# Reading side-chain swaps in a nanobody against a Tistrella protein

The target is a DUF4865 domain-containing protein from Tistrella.

Target sequence: MLALQYTVRLKADVDADMIRRRVAERGSLYDNHPGLVMKSFLLNEEDQVYAPFYIWRSEEDWKQFVFGDLFANLAAAFGRPRVRTWFVLGFGHGACTDQPRFAVREVDVIAPETSLEAVREREAALQAQMLTKPGLYAHSIALDADRWELVRYSLWCNEAASRDAAVGAQSDCVNTYEVLHFSEPGGRG

Starting nanobody, numbered sequentially along the chain: EVQLLESGGGLVQPGGSLRLSCAASGFTSSNYVSSWVRQAPGKGPEWVSAITGSGNYIDYADSVKGRFTISRDNSKNTLYLQMNSLRAEDTAVYYCAKQRLPGFNSTLYRGQGTLVTVSS

Backbone model:
């Protein structure tokens, strides 16, 4: 299971209204996409970014997407972006079954001296707690082995609930987003 | 074929104690995170405590810290919650939950619950 994200910086000719219209017109193309676990079409107007987040079932599904027509279309529209790809360590659905409306990404640095087994056990327990929080739709924890960072990603049914997303004692980076469209072809099950 | 059965609930006075048990079947591994979750009448679920398969990581909700103790007995495949100094706000249906981590599908398994009523 692989997580994938890219970031498009908004500017005069690629603004938030254009992004909302593009997502309204094209979002449904992902609703039945083979091998897609989920896609979140993420916008932060304050930070002026559009940053879709994907979870792919396998590396083969990821390769088919990147060399496929949907990726070719977004590259033609925005230029070929820097794509961040991470190994998913854990993924689960929360208690909320409504469509997710907000997302939070938290990046946490793994210190060189920290035992990776201790990290694995801690993250497992933190995810178990997260999956019981009211308003949570889904949570994933992924590893960036290039930078030795944990990438925690959560989807929320309302903004107030999303304020509980950060779970680390310290976080080097927290990014928040509005979910413009959400595709989950296999459903929750 | 995972099955979870909670027991040990009942009526108790404020300041009293109860010990909840969760018997698990269909689990053959210590790789599951085990949790207690409670739901009070008319409220959403609240996480209470979790313990990792190794027992090396334990955590509690602030509302129960110092009063509740989670433990496990791997030989009996049983999870426990010792609840001391019980308060009226602890009245809820208590569920045990288990999740396999790390993994691509962190399925939450949950029992039917056991009722704890704290009343004078």
């Amino acid at each position: 299971m692989l997580a994938l994200q890219y970031t498009v910086r908004l500017k005069a000719d690629v603004d938030a209204d254009m992004i909302r219209r593009r997502v309204a017109e094209r979002g449904s193309l992902y609703d039945n996409h083979p091998g897609l676990v989920m896609k979140s079409f993420l916008l932060n107007e304050e930070d002026q970014v559009y940053a879709p987040f994907y979870i792919w079932r396998s590396e083969e599904d990821w390769k088919q997407f990147v060399f496929g027509d949907l990726f070719a279309n977004l590259a033609a529209a925005f230029g070929r972006p820097r794509v961040r790809t991470w190994f998913v360590l854990g993924f689960g659905h929360g208690a909320c079954t409504d469509q997710p409306r907000f997302a939070v990404r938290e990046v946490d640095v793994i210190a060189p001296e920290t035992s990776l087994e201790a990290v694995r056990e801690r993250e497992a327990a933190l995810q178990a707690q997260m999956l019981t929080k009211p308003g949570l739709y889904a949570h994933s924890i992924a590893l960036d082995a290039d930078r030795w960072e944990l990438v925690r990603y959560s989807l929320w049914c309302n903004e107030a609930a999303s304020r509980d997303a950060a779970v680390g004692a310290q976080s080097d980076c927290v990014n928040t987003y509005e979910v413009l469209h959400f595709s989950e072809p296999g459903g929750r099950g | 074929e995972v099955q979870l059965l909670e027991s040990g609930g009942g009526l108790v006075q404020p300041g009293g104690s109860l010990r909840l048990s969760c018997a698990a079947s269909g689990f053959t591994s210590s790789n599951y995170v085990s949790s207690w979750v409670r739901q009070a009448p008319g409220k959403g679920p609240e996480w209470v405590s979790a313990i990792t398969g190794s027992g090396n990581y334990i955590d509690y909700a602030d509302s129960v810290k110092g009063r509740f103790t989670i433990s496990r007995d791997n030989s009996k495949n049983t999870l426990y919650l010792q609840m001391n100094s019980l308060r009226a706000e602890d009245t809820a249906v208590y569920y045990c939950a288990k999740q396999r981590l790390p993994g691509f599908n962190s399925t939450l398994y949950r029992g039917q619950g056991t009722l704890v009523t704290v009343s004078s």

Nothing here is measured in a lab: every structure and every outcome is a computational prediction.

## 1. Ser54Arg + Tyr57Phe

Both swaps fall in the binder's CDR2 loop. Ser54 hydrogen-bonds to target Glu121, while Tyr57 rests against Arg122 and Ala125 on the same target helix.

Predicted affinity is lower, so the starting design remains the incumbent, the best so far. The variant cannot be placed reliably on the target. Arginine might seem a natural partner for glutamate, but it may be too long to replace serine's close hydrogen bond. The loss of the tyrosine hydroxyl could also contribute.

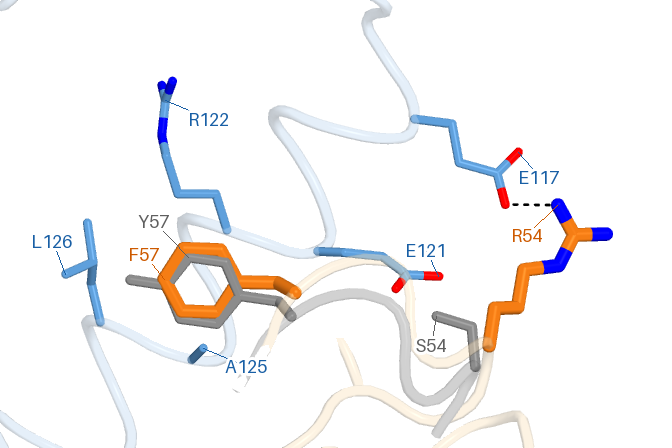
Ser54Arg + Tyr57Phe near target Glu121, Arg122 and Ala125, with old side chains in gray, new ones in orange and target residues in blue. Each close-up shows one of several predicted models, with close polar atoms joined by dashes; a bond that most other predictions lack is treated as absent in the text.

## 2. Gln99Leu + Gly103Phe

In the binder's CDR3, Gln99 lies against target Ala128, and Gly103 only grazes the target strand at Leu89, Gly90 and Phe91.

The calculation favors the pair, which becomes part of the incumbent. Leu99 contacts target Gln127 as well as Ala128, and Phe103 spans from the target's strand (Leu89, Gly90) to its helix (Glu123, Ala124). Binder Thr52 also gains a hydrogen bond to target Glu121. Burying more nonpolar surface is a plausible reason, though the credit cannot be divided between the swaps.

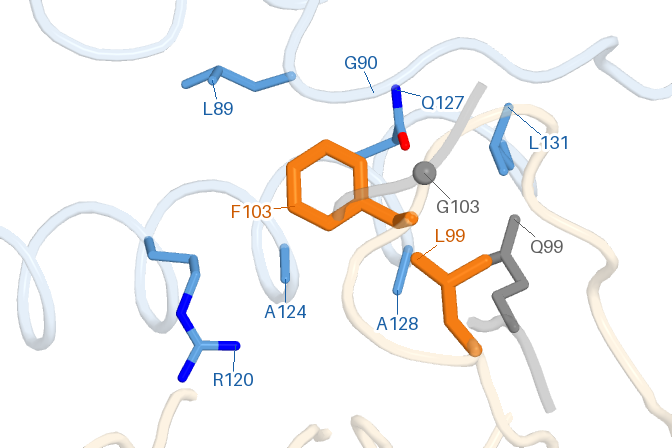
Gln99Leu + Gly103Phe with target Leu89, Gly90, Ala124, Gln127 and Ala128.

## 3. Ser54Asn + Tyr57Asn

Asparagine replaces both the binder serine that bonds to target Glu121 and the tyrosine that covers target Arg122 and Ala125.

Predicted binding is sharply reduced, and neither swap is kept. No dependable model of the complex emerges. A small polar amide probably cannot cover the helix as an aromatic ring does, and at position 54 it may miss the geometry of serine's hydrogen bond.

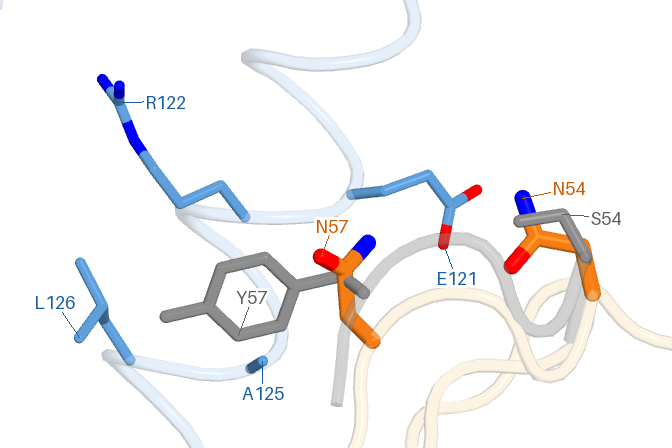
Ser54Asn + Tyr57Asn beside target Glu121, Arg122 and Ala125.

## 4. Ser106Phe + Leu108Tyr

In the incumbent's CDR3, Ser106 pairs its backbone with that of target Phe91 and hydrogen-bonds to target Gln127. Binder Leu108 just brushes target Thr132.

This variant is disfavored by the calculation, and the incumbent stands. Its position on the target is too uncertain to show contacts. Phenylalanine has no side-chain group to replace serine's hydrogen bonding, and either new ring may crowd the interface.

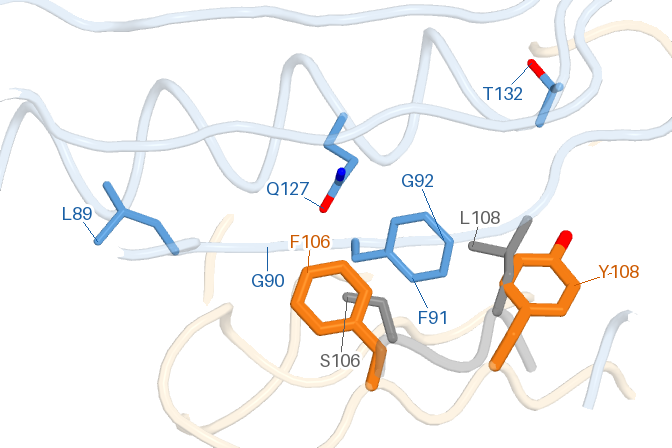
Ser106Phe + Leu108Tyr near target Phe91, Gln127 and Thr132.

## 5. Leu101Met

The binder's Leu101, in CDR3, sits against Ala124 of the target helix.

With methionine, predicted affinity is higher, and the swap carries forward. Met101 keeps the contact with target Ala124 and extends to Arg120 and Glu121. Because this is a single swap, the gain belongs to it. The longer, unbranched chain probably lies more easily along the helix, where even charged residues offer nonpolar stems to rest on.

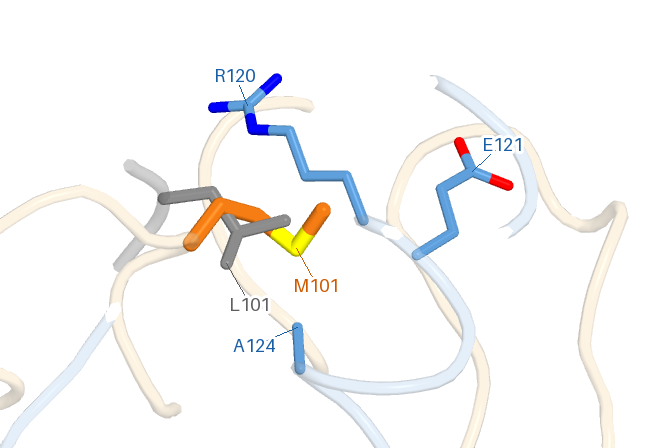
Leu101Met with target Arg120, Glu121 and Ala124.

## 6. Tyr57Asp + Phe103Tyr

Binder Tyr57 covers target Arg122 and Ala125. Binder Phe103 now leans on target Leu89 and shares a backbone hydrogen bond with target Gly90.

Predicted affinity is far lower, so the incumbent is retained. The variant has no trustworthy placement. Aspartate could in principle pair with the target's arginine, but it gives up the ring's broad surface, which may matter more. The added hydroxyl at position 103 could carry its own cost.

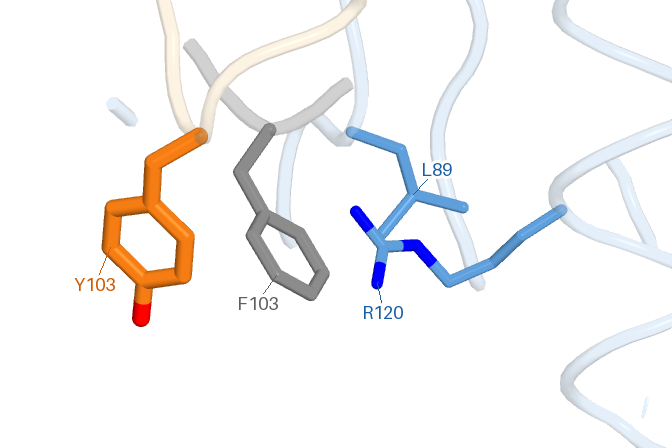
The Phe103Tyr swap beside target Leu89 and Arg120.

## 7. Phe103Gly + Ser106Arg

One swap removes the binder ring that contacts target Leu89. The other lengthens the residue that bonds to the backbone of target Phe91 and to target Gln127.

Predicted binding is improved, and both swaps enter the incumbent. Gly103 hardly reaches target Leu89. Arg106, however, keeps both of serine's hydrogen bonds, adds one to the backbone of target Leu89, and lies along target Gly90, Phe91 and Gln127. Its long stem and hydrogen-donating tip seem suited to linking strand and helix. Glycine may make room for it, or may simply be a tolerable loss.

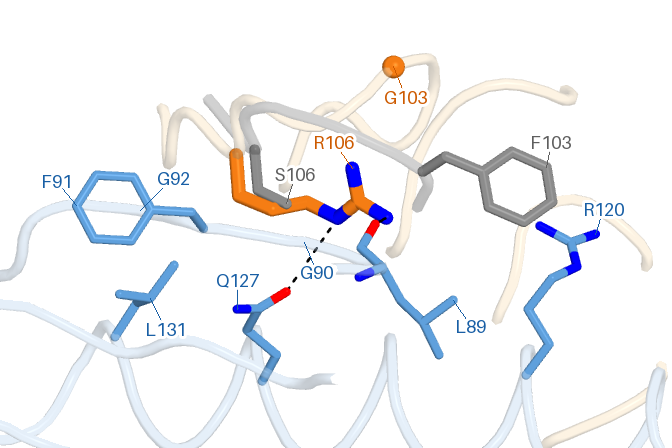
Phe103Gly + Ser106Arg with target Leu89, Gly90, Phe91 and Gln127.

## 8. Asn56Ser + Leu99Gln

Asn56 in the binder's CDR2 makes only glancing contact with target Glu121, while Leu99 in CDR3 presses against target Gln127 and Ala128.

The calculation strongly disfavors the pair, and it is dropped. No reliable complex is predicted. Returning a polar amide to the surface around target Ala128 may be costly, which would agree with trial 2, but neither trial isolates position 99.

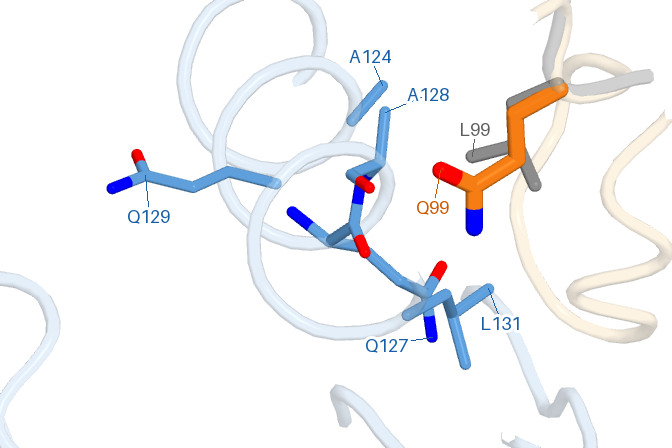
Leu99Gln, with the variant laid onto the earlier design's pose, near target Gln127, Ala128 and Leu131.

## 9. Leu99Ile + Asn105Asp

The binder leucine that contacts target Gln127 and Ala128 changes to its isomer. Further along CDR3, Asn105, which skims target Met1 and Phe91, becomes acidic.

Predicted affinity is higher, making this variant the incumbent. Ile99 rests on target Ala128 alone, and Asp105 only grazes target Phe91, so the contacts do not explain the gain. An effect on loop shape or charge balance is possible.

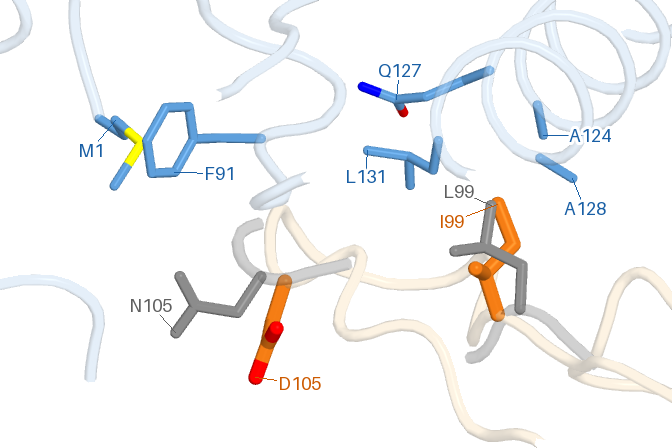
Leu99Ile + Asn105Asp with target Met1, Phe91, Gln127 and Ala128.

## 10. Val33Tyr

Val33, in the binder's CDR1, nestles against target Ala124, Ala125 and Ala128.

This single swap greatly reduces predicted binding, and valine stays. The variant's placement is uncertain. Alanines let a partner come very close to a helix, so the likely problem is that tyrosine needs more room than this close approach leaves.

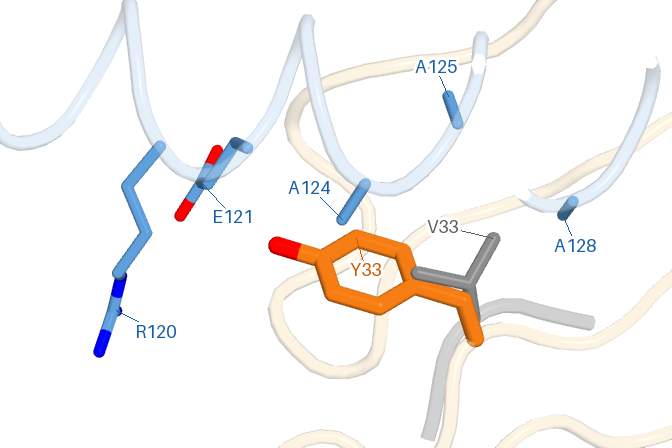
Val33Tyr facing target Ala124, Ala125 and Ala128.

## 11. Tyr57Ile + Phe104Asp

Binder Tyr57 lies over target Arg122 and Ala125. In CDR3, Phe104 contacts target Met1 and forms a backbone hydrogen bond with target Phe91.

The pair is heavily disfavored by the calculation and is not kept. Ile57 touches target Glu121 in place of the tyrosine's partners. Asp104 retains the old contacts, reaches target Val88 and bonds to the backbone of target Met1. Extra contacts need not mean a gain: losing aromatic coverage, or putting a charge among nonpolar groups, may outweigh them.

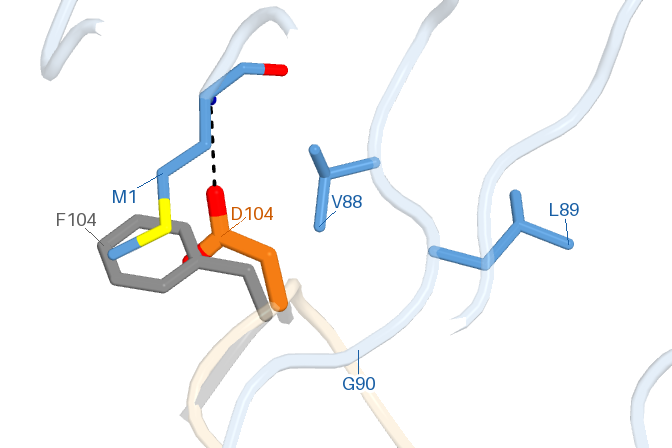
The Phe104Asp swap near target Met1 and Val88.

## 12. Arg106Asn + Leu108Val

Binder Arg106 links the target strand, from Leu89 to Phe91, with Gln127 on the target helix. Binder Leu108 lightly touches target Leu131 and Thr132.

Predicted affinity is much lower, and the incumbent holds. Asn106 contacts target Phe91 without any of arginine's hydrogen bonds, and Val108 just reaches target Leu131. Binder Phe104 loses its backbone bond to target Phe91, while binder Met101 trades target Glu121 for Leu89 and Ile141. The shorter side chains appear to loosen CDR3's pairing with the strand.

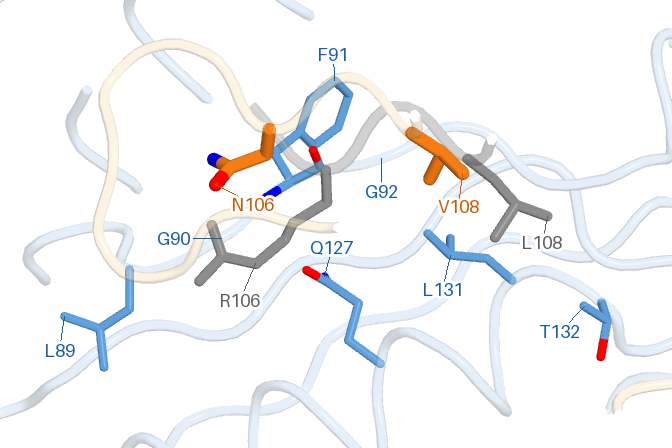
Arg106Asn + Leu108Val with target Leu89, Phe91, Gln127, Leu131 and Thr132.

## 13. Thr52Lys + Ser54Asn

Thr52 and Ser54 in the binder's CDR2 both hydrogen-bond to target Glu121, and the threonine also sits snugly against it.

Predicted binding is severely reduced, so both hydroxyl residues stay. The calculation finds no convincing arrangement of the partners. Lysine complements glutamate's charge, but like arginine in trial 1 it may overshoot so close a partner. Asn54 may share the blame.

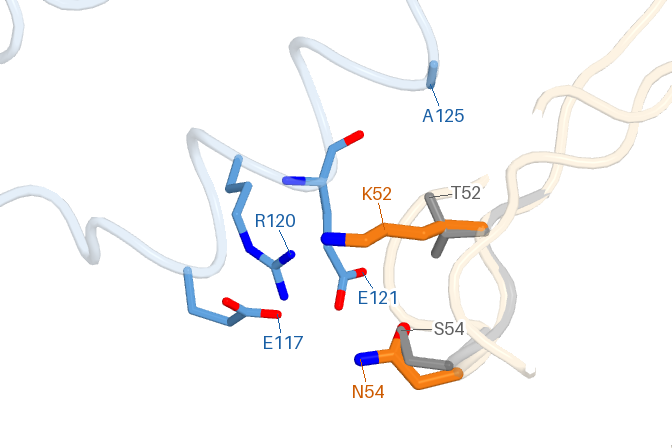
Thr52Lys + Ser54Asn, with the variant laid onto the earlier design's pose, around target Glu121 and Ala125.

## 14. Gly103Leu + Arg106Ser

Binder Gly103 has only a faint contact with target Leu89, whereas Arg106 hydrogen-bonds to target Leu89, Phe91 and Gln127.

The calculation disfavors this variant by a wide margin, and it is set aside. Leu103 gains a backbone bond with target Leu89, and Ser106 still bonds to target Phe91 and Gln127. Arginine's packing is gone, however, along with the backbone bond from binder Phe104 to target Phe91 and the contact between binder Pro45 and target Pro134. Leucine at 103 apparently cannot make up for these losses.

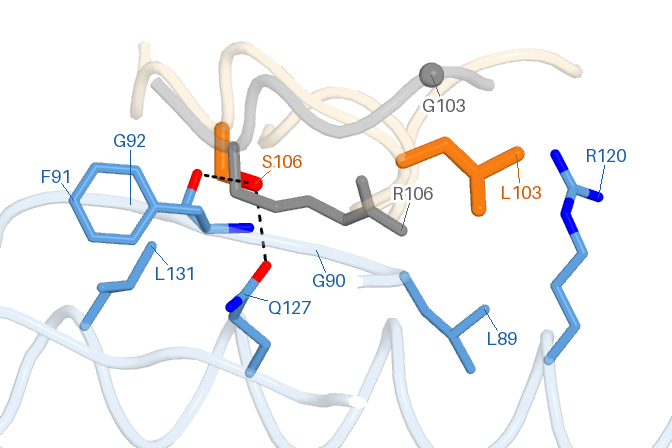
Gly103Leu + Arg106Ser beside target Leu89, Gly90, Phe91 and Gln127.

## 15. Thr52Met

Binder Thr52, which both touches and hydrogen-bonds to target Glu121, changes on its own.

Predicted affinity is far lower with methionine, and threonine is retained. Met52 still lies against the glutamate but makes no hydrogen bond. This suggests that the hydroxyl matters, although the extra length could also hurt.

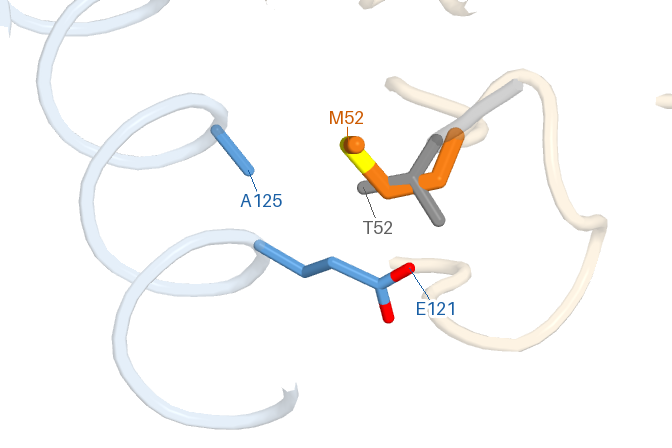
Thr52Met with target Glu121 and Ala125.

## 16. Phe104Tyr + Arg106Ser

Binder Phe104 rests on target Met1 and pairs with the backbone of target Phe91. Binder Arg106 stretches between that strand and target Gln127.

A large reduction in predicted binding leaves the incumbent in place. Tyr104 keeps the Met1 contact but loses the backbone bond, and Ser106 bonds only to target Phe91. Binder Ile99 gains a contact with target Leu131. As in trials 12 and 14, removing arginine coincides with the loss of position 104's backbone bond, hinting that it steadies the loop, though a second swap is present each time.

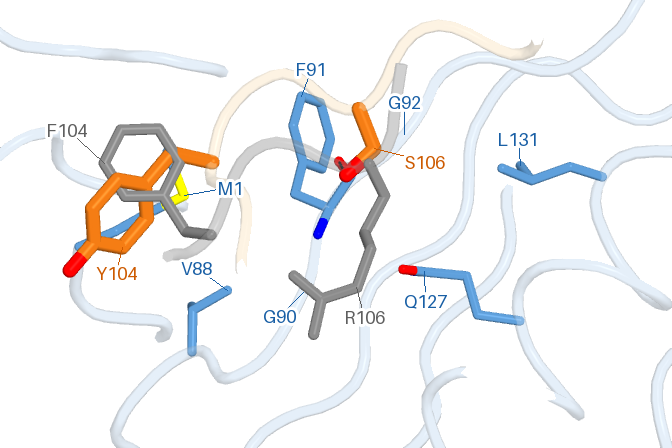
Phe104Tyr + Arg106Ser near target Met1, Phe91 and Gln127.

## 17. Thr52Ile

Isoleucine keeps the branched shape of binder Thr52 but lacks the hydroxyl that bonds to target Glu121.

Predicted affinity is lower, though by less than with methionine, and the swap is not kept. Ile52 contacts the glutamate without a hydrogen bond. Taken together, the two single swaps suggest that a compact, branched shape helps here but cannot replace the hydroxyl.

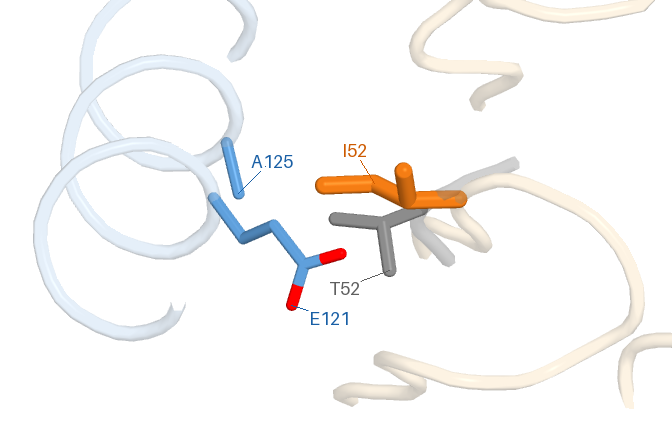
Thr52Ile with target Glu121 and Ala125.

## The best design and what the predictions favor

The incumbent from trial 9 ranks highest, with far higher predicted affinity than the start. Its net changes are Gln99Ile + Leu101Met + Asn105Asp + Ser106Arg, all in CDR3.

Final sequence: EVQLLESGGGLVQPGGSLRLSCAASGFTSSNYVSSWVRQAPGKGPEWVSAITGSGNYIDYADSVKGRFTISRDNSKNTLYLQMNSLRAEDTAVYYCAKIRMPGFDRTLYRGQGTLVTVSS

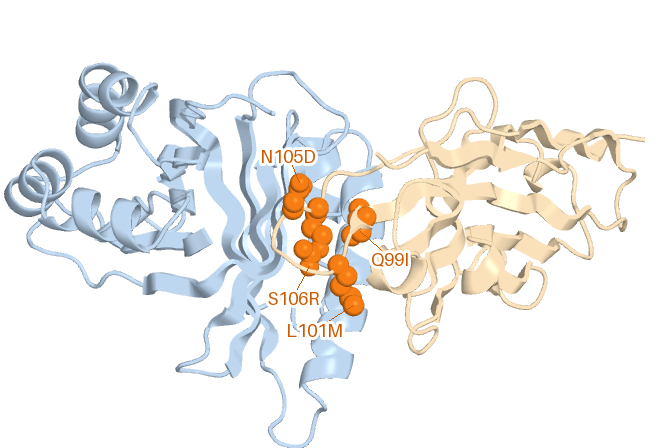
The whole final complex, with the target in pale blue, the binder in pale orange and the side chains that differ from the start as orange spheres.

The predictions favor a binder that covers the target helix from Glu121 to Thr132 while hydrogen-bonding to the target strand from Leu89 to Phe91. Against the helix's alanines, they prefer nonpolar binder side chains of moderate size: compact Val33, aliphatic Ile99 and flexible Met101. The binder's framework residues Val37, Pro45 and Trp47 extend the interface to target Thr132, Pro134 and Gln129 respectively, though no trial varies them.

Around target Glu121, the favored binder residues are short and carry hydroxyls, with direct evidence for Thr52 and only paired swaps supporting Ser54. Binder Tyr57 supplies a ring over target Arg122 and Ala125, and every pair that replaces it is disfavored. Along the strand, the favored combination is an aromatic Phe104 on target Met1 and a long, hydrogen-donating Arg106 that also reaches target Gln127, both paired with the backbone of target Phe91. Binder Gly103 and Asp105 accompany them with little direct contact.

The calculations argue against a bulky ring at binder position 33 and a nonpolar residue at 52. With less certainty, since these swaps come in pairs, they also argue against long cations at 52 or 54, a polar residue at 99, giving up the rings at 57 and 104, and shortening Arg106.